# Designing a minibinder for a gamma-glutamylcyclotransferase family protein

The target is a gamma-glutamylcyclotransferase family protein from Microbacteriaceae, possibly just one domain of it.

Target sequence: MVAQNGRTGPSNVPVFSYGSLAREEFQRSFFGRLVPAAPARLRGFRVQRVPIAAEDLLPTDREPFRWIALATAESDATVAGFVVRLSMEQLMRVDEFEAPDYRRRRVRIDDGSWVWLYLPSTG

Starting binder: QEPLSEPEEKFYRFLRQFEGLISFLAFLLSMRDSMSPETFADFMSMLLRKFQRFLKRFEKFFKENFAQ

The two are predicted to dock like this:
């Protein structure tokens, strides 16, 4: 007898994270469980300072900018992080949480594989 | 029953986004004792940023569709 693929099938979507999504506390809070994760490096990206407009500063902001991984022409620039593996349902929840300010795009990591990465939306 | 108008459909989409933010807040509060104060503050700061951006989008939507 063949197992039902529709509910328990492979939901092993790779997403690169250098921040909250890779943290266990976030996963427990957001998904209610941990997800598989492995160390990885993203080549061709650099974590950069992105200013927060003065009218958007919150009292809880520790600095007037955020650290965001953005593509760069520097060929040896990398960002250390993790590839987490999400089900399709979990991926859709992250999409909803990040939209519309961030959307995911396909990027290649050091081992040559393609993974998703959430990047600021450009309008 | 009439189909929802485009502004009504957009309003329910905003409501679902808000519910998602509130649910995450509830999860963070429920897990507070299992994380460092610094980690909790980091997640709260992220969540406050998302609430701020949500409210700006909602205000614009409301003015364009219901307040004129």
């Amino acid at each position: 007898m063949v197992a039902q693929n529709g509910r328990t099938g492979p939901s092993n979507v790779p997403v690169f994270s250098y921040g909250s999504l890779a943290r266990e506390e976030f996963q427990r809070s957001f998904f209610g469980r941990l997800v598989p994760a492995a160390p990885a490096r993203l080549r061709g990206f650099r974590v950069q300072r992105v200013p927060i407009a003065a009218e958007d500063l919150l009292p809880t902001d520790r600095e007037p900018f955020r650290w965001i991984a953005l593509a760069t022409a520097e060929s040896d620039a990398t960002v250390a992080g993790f590839v987490v593996r999400l089900s399709m349902e979990q991926l859709m929840r992250v999409d909803e949480f990040e939209a519309p300010d961030y959307r995911r795009r396909r990027v290649r990591i050091d081992d040559g594989s393609w993974v998703w990465l959430y990047l600021p939306s450009t309008g | 029953q009439e189909p929802l108008s485009e502004p009504e459909e957009k309003f329910y989409r905003f409501l679902r986004q808000f519910e998602g933010l509130i649910s995450f807040l509830a999860f963070l509060l429920s897990m507070r004792d299992s994380m460092s104060p610094e980690t909790f503050a980091d997640f709260m700061s992220m969540l406050l940023r998302k609430f701020q951006r949500f409210l700006k989008r909602f205000e614009k939507f409301f003015k364009e569709n219901f307040a004129q």

All structures and binding effects here are model predictions, and experiments might show otherwise.

## 1. L28H

The starting binder is the first parent, meaning the best design so far. Its L28, in helix 1, only grazes target S29. If only mutants with better predicted binding are worth keeping, does L28H qualify?

It doesn't; predicted binding is flat. Histidine also just brushes S29, so the position probably contributes little with either side chain. The parent stays.

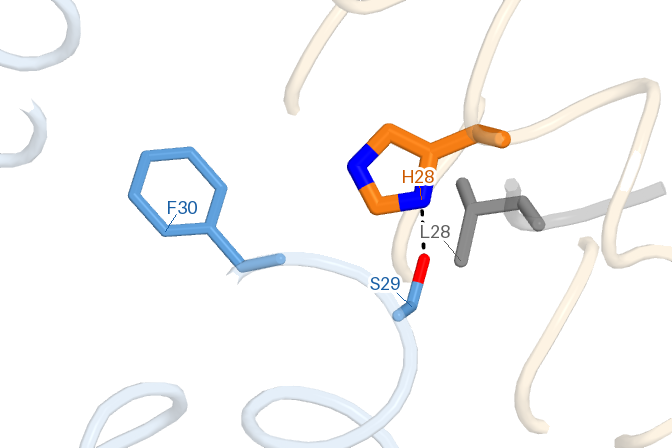
L28H beside target S29 and F30, with the old side chain gray, the new one orange and target residues blue. Here and below, any dashes link polar atoms that lie close in one sampled model; only those that persist from model to model count as bonds in the text.

## 2. F24D/Q52M

Binder F24, in helix 1, rests against target F26, S29, F30 and F97. Q52, in helix 2, touches target D56 and L58 and hydrogen-bonds to the D56 backbone. Does F24D/Q52M reduce predicted binding?

Yes, sharply, and the mutant cannot be placed reliably on the target. Burying a charged aspartate among aromatic rings is the likeliest cause, although methionine also gives up glutamine's polar amide.

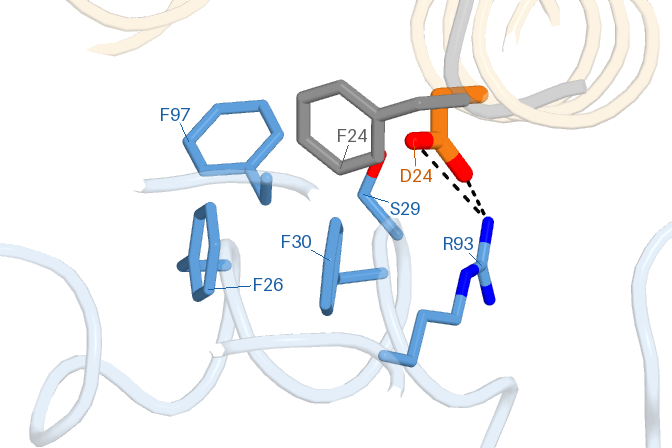
F24D with target F26, S29, F30, R93 and F97.

## 3. M46V

Binder M46, in helix 2, lies against target F26 and F97. What is the predicted effect of M46V on binding?

Negative. No trustworthy pose emerges, so the explanation is tentative: valine is shorter and less comfortable in a helix, and may not reach the rings that methionine touches.

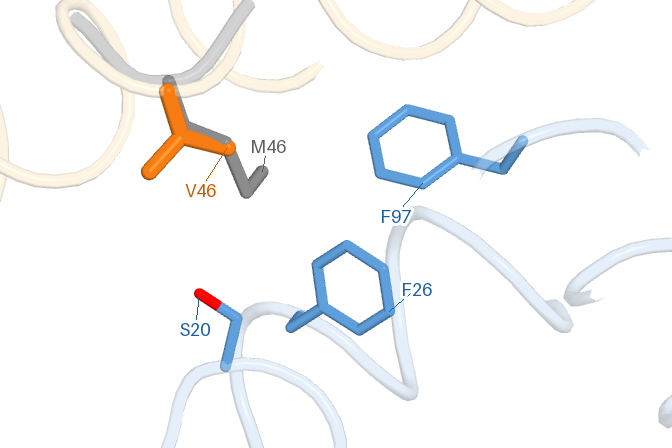
M46V with target S20, F26 and F97.

## 4. F43I/K56Y

In helix 2, binder F43 contacts target R23, E25 and F26, while K56 forms a salt bridge with target D56. Is F43I/K56Y bad news for predicted binding?

Yes, it suffers, and the binding geometry becomes uncertain. One replacement removes a broad ring and the other a positive charge, so this mutant cannot tell us which matters.

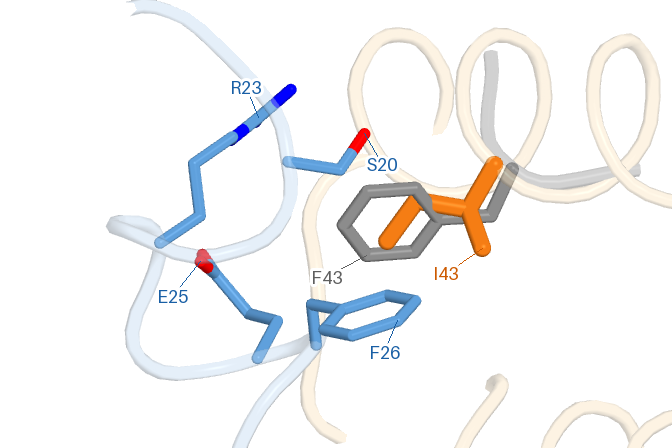
F43I, laid onto the parent's pose, with target S20, R23, E25 and F26.

## 5. A41K/S45T

Binder A41 has no lasting target contact, and S45, a turn further along helix 2, skims target T60. Does A41K/S45T gain or lose predicted affinity relative to the parent?

It gains. K41 leans on target T60, while T45 hydrogen-bonds to T60 and presses against both it and D61. A better grip on this loop apparently outweighs losses elsewhere, including the salt bridge from binder D42 to target R23. Neither replacement is tested alone, and both pass into the new parent.

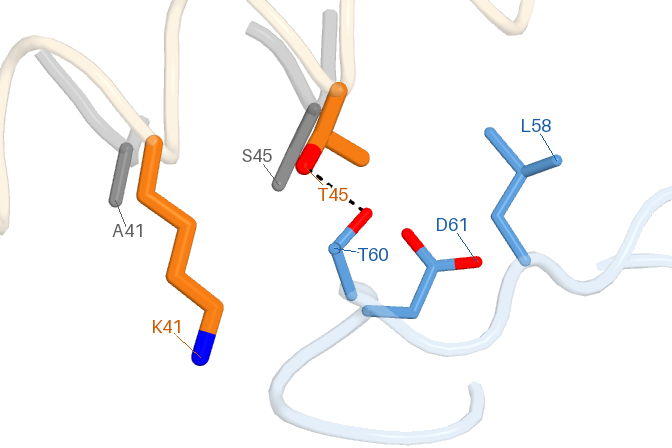
A41K/S45T with target L58, T60 and D61.

## 6. R13Q

Binder R13, in helix 1, makes no consistent contact with the target. Would R13Q be expected to disrupt binding?

Yes, predicted binding falls. Glutamine makes no steady contact either, and small shifts elsewhere do not clearly explain the result. Losing a positive charge might matter at a distance. R13 is kept.

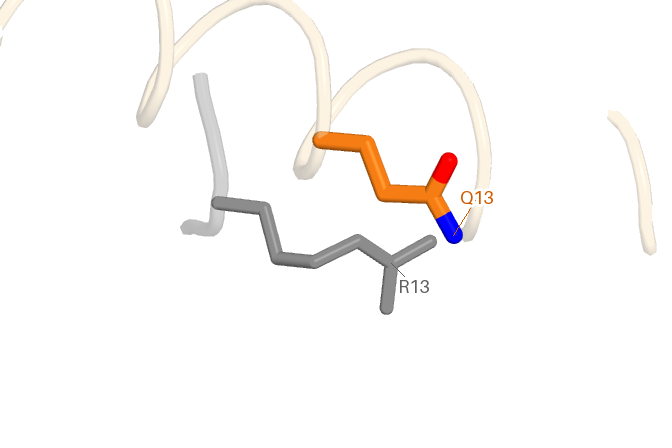
R13Q, with no target residue near enough to draw.

## 7. T39I

Binder T39, in helix 2, hydrogen-bonds to target R23. Does T39I earn a place by improving predicted binding?

It doesn't; predicted binding goes down. Isoleucine touches target E25 but has no hydroxyl to offer R23, and binder M31 loses contact with target R28. This charged patch seems to prefer a small polar partner.

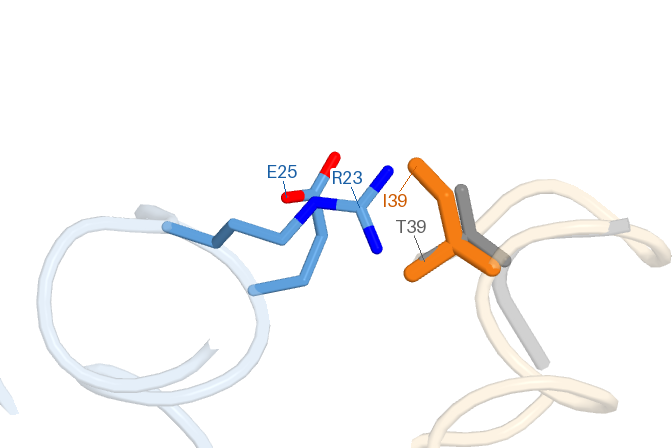
T39I with target R23 and E25.

## 8. M46I

In the current parent, binder M46 still touches target F26 and F97. Does M46I lower predicted binding?

Yes. Isoleucine keeps F97 but loses F26, and polar contacts gained elsewhere do not compensate. Both valine and isoleucine branch close to the backbone, which suggests that methionine's long, flexible chain fits this site better.

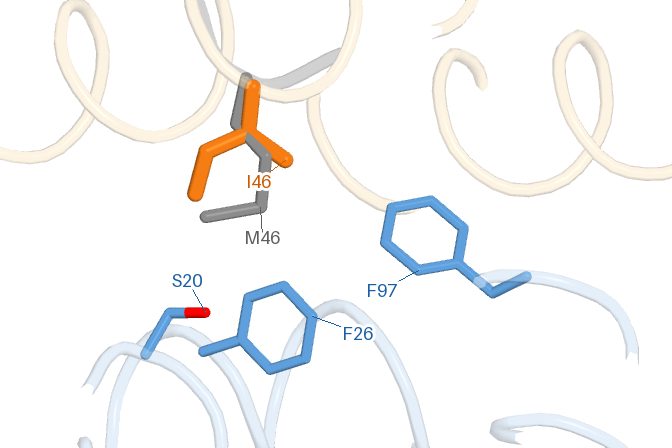
M46I with target S20, F26 and F97.

## 9. D42P/R49K

In helix 2, binder D42 pairs with target R62. R49 forms a salt bridge with target D61 and touches L58, though it sits near the like-charged R66. What does D42P/R49K do to predicted binding, in brief?

The effect is strongly negative, and no dependable pose is found. Proline removes the charge and may distort the helix, while lysine lacks arginine's reach and branched hydrogen-bonding tip. Either could contribute.

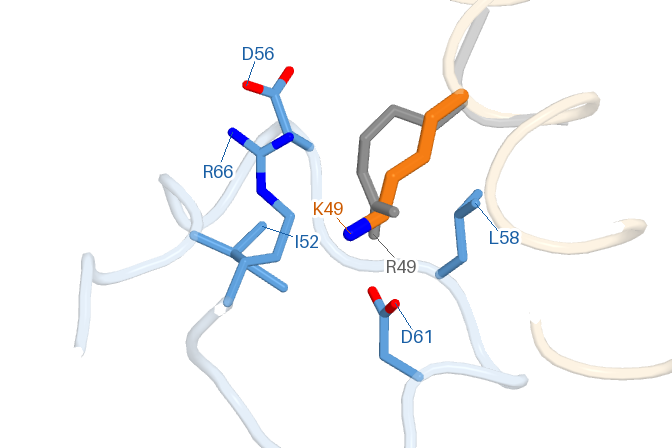
R49K, laid onto the parent's pose, with target I52, D56, L58, D61 and R66.

## 10. Q52K

Binder Q52 now hydrogen-bonds to the backbone of target E55 and touches D56. Does Q52K spell trouble for predicted binding?

No, it is good news: predicted binding rises. Lysine keeps the backbone bond, and binder R49 regains one to target D56. Binder T45 and F27 add contacts with target L58 and G32, respectively. K52 forms no salt bridge, but its charge plausibly suits this acidic stretch. This mutant becomes the parent.

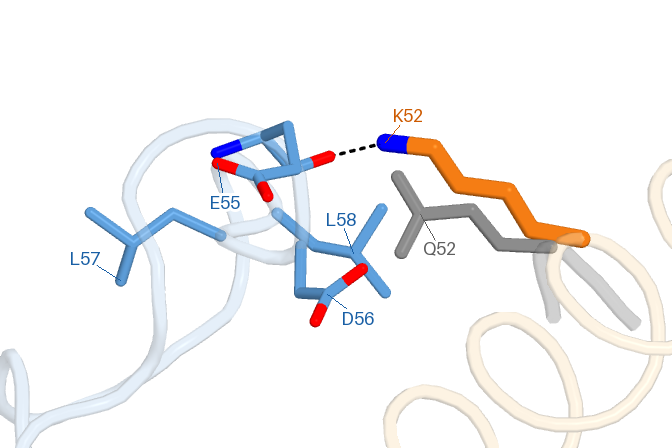
Q52K with target E55, D56, L57 and L58.

## 11. F24I/K52R

Binder F24 touches target F26, S29, F30 and F97, and K52 bonds to the backbone of target E55. Is F24I/K52R expected to gain or lose affinity?

It loses a great deal of predicted affinity. I24 retains only F30 and F97. R52 keeps the E55 bond, adds one to the target's L57 backbone and touches L58. The contacts therefore point to the missing aromatic ring, although the replacements are not separated.

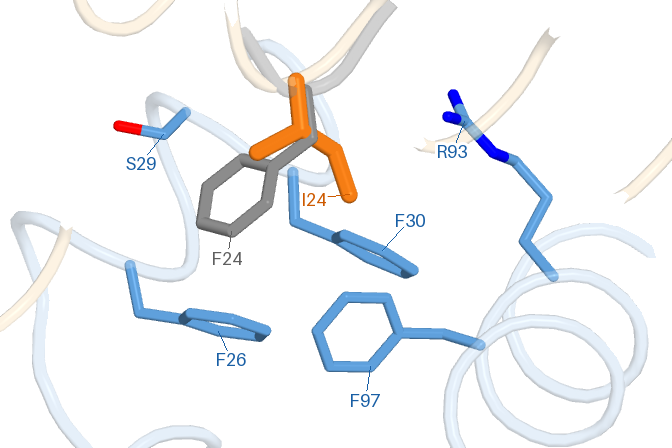
F24I with target F26, S29, F30, R93 and F97.

## 12. F24M/R49H

Binder F24 sits in the target's aromatic patch, while R49 pairs with target D61, touches L58 and bonds to the D56 backbone. Would F24M/R49H disrupt modelled binding?

Yes, severely. M24 reaches all three target phenylalanines but misses S29, and binder L21 loses target F97. H49 hydrogen-bonds to target D61 and R66, yet gives up the salt bridge and the backbone bond. The lost ring, the lost charge or both may be responsible.

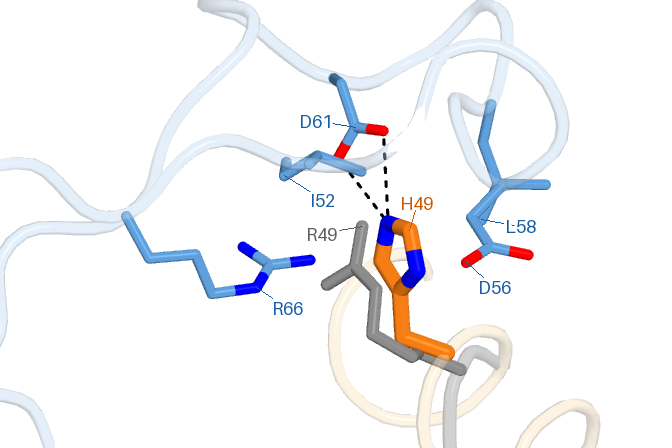
R49H with target I52, D56, L58, D61 and R66.

## 13. L28T

Binder L28 now rests against target S29. If the bar is stronger predicted binding, does L28T clear it?

It doesn't; the prediction is about level. Threonine makes only glancing contact with S29. Together with the histidine result, this suggests a tolerant position at the interface's edge. Leucine stays.

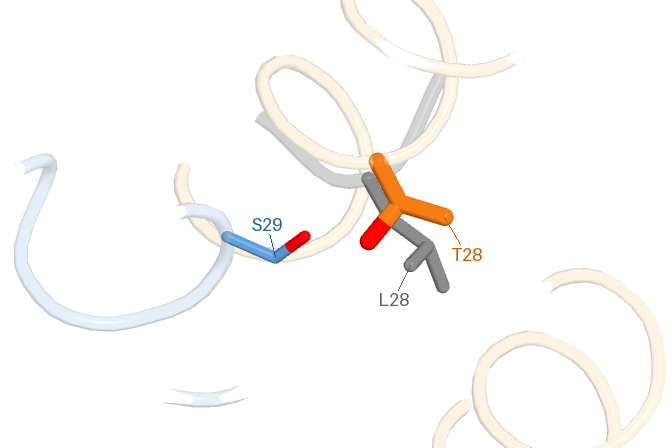
L28T beside target S29.

## 14. P3T/T39E

Binder P3, in the opening loop, has no steady target contact. T39 hydrogen-bonds to target R23 and touches E25. Does P3T/T39E weaken predicted binding?

Yes. Neither new residue holds a contact, and the binder shifts, with its L21 leaving target F97. Glutamate might be repelled by target E25, and like isoleucine it loses the R23 bond. An effect of P3T cannot be excluded.

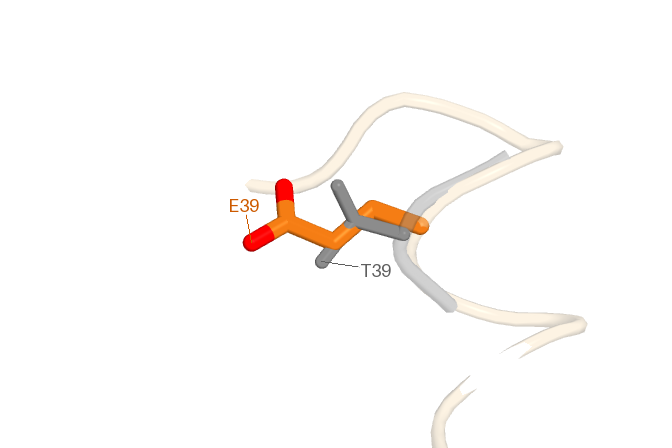
T39E, with the old binder laid onto the new pose and no target residue near enough to draw.

## 15. G20I

Binder G20, in helix 1, has no side chain and no steady target contact. How does G20I affect predicted binding?

Positively. Isoleucine nestles against target F30, R93, E96 and F97, apparently filling empty space beside binder F24. Replacing glycine may also steady the helix. Target E96 gains a salt bridge from binder R13 and a hydrogen bond from Q17, which lets go of the target's A99 backbone. G20I joins the parent.

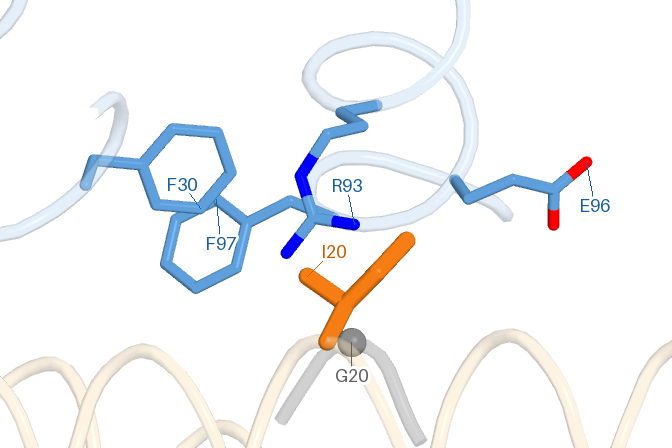
G20I with target F30, R93, E96 and F97.

## 16. F43I/R53K

Binder F43 contacts target R23, E25 and F26, and R53, also in helix 2, forms salt bridges with target D56 and D101. Is F43I/R53K bad news for predicted binding?

No, the news is neutral. I43 touches only E25, while K53 preserves both salt bridges. The ring at 43 looks dispensable here, which casts suspicion on K56Y in mutant 4, although that had a different parent. Neither replacement is kept.

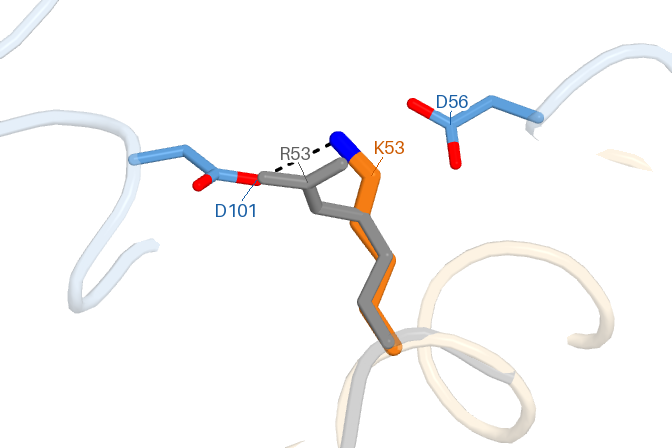
R53K with target D56 and D101.

## 17. F66V

Binder F66, near the end of helix 2, has no regular contact with the target. Does F66V gain or lose predicted affinity?

Neither; predicted affinity is conserved. Valine also stays clear of the target, which probably explains the indifference. The parent is unchanged.

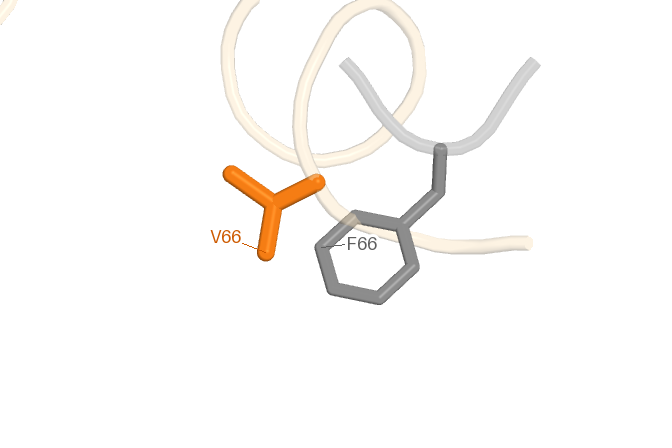
F66V, with the old binder laid onto the new pose and no target residue near enough to draw.

## 18. M31L

Binder M31, in helix 1, leans on target R28. Would M31L be expected to disturb binding?

No, predicted binding looks undisturbed. Leucine keeps R28 and adds target S29, so a similarly sized hydrophobic side chain seems to do the same job. M31 remains.

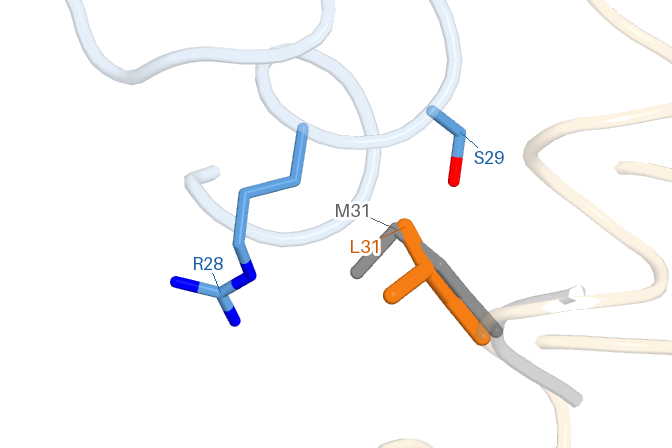
M31L with target R28 and S29.

## 19. F27S/M35Q

Binder F27, in helix 1, touches target S29 and G32, and M35, in the loop between the helices, touches target E25. Does F27S/M35Q make the cut as a predicted improvement?

It doesn't; predicted binding is flat. The G32 and E25 contacts disappear, but S27 hydrogen-bonds to the backbone of target S29, and Q35 also bonds to S29. Polar contacts may be offsetting the lost packing, and the parent stands.

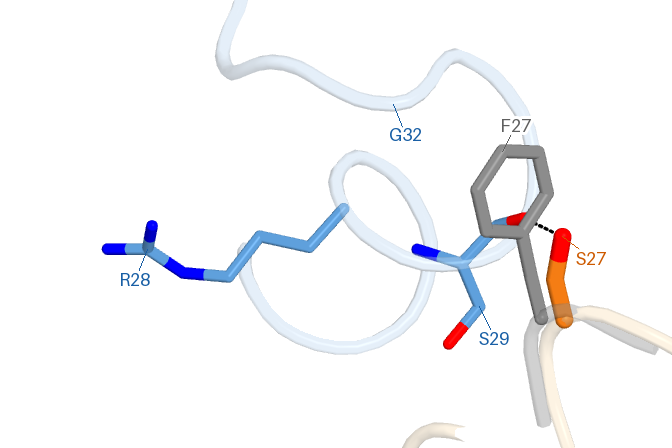
F27S with target R28, S29 and G32.

## What this target wants

The best design is mutant 15, which carries G20I/A41K/S45T/Q52K. It has a confidently modelled interface and is predicted to bind far better than the starting binder.

Final binder: QEPLSEPEEKFYRFLRQFEILISFLAFLLSMRDSMSPETFKDFMTMLLRKFKRFLKRFEKFFKENFAQ

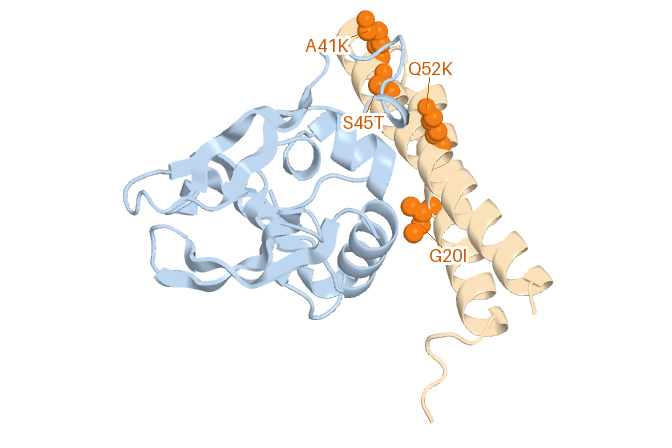
The final complex, with the target pale blue, the binder pale orange and side chains that differ from the start shown as orange spheres.

The predictions favor hydrophobic cover for target F26, F30 and F97, supplied by binder I20, L21, F24 and M46. Position 20 benefits from a bulky nonpolar side chain, and position 46 prefers methionine to valine or isoleucine. Every mutant lacking F24 fares much worse, though each carries a second replacement.

Around that core, they favor positive charge facing the target's acids: binder R49 at target D61, K52 near E55, arginine or lysine at 53 between D56 and D101, K56 at D56, and R13 at E96. Binder K41 and T45 together hold target T60, D42 supplies a negative partner for R62, and the small, polar T39 bonds to R23.

Binder positions 27, 28, 31, 35, 43 and 66 appear to tolerate change. The predictions argue against losing the ring at 24, branching at 46, isoleucine or glutamate at 39 and glutamine at 13. With less certainty, they also discourage proline at 42 and replacing R49 or K56.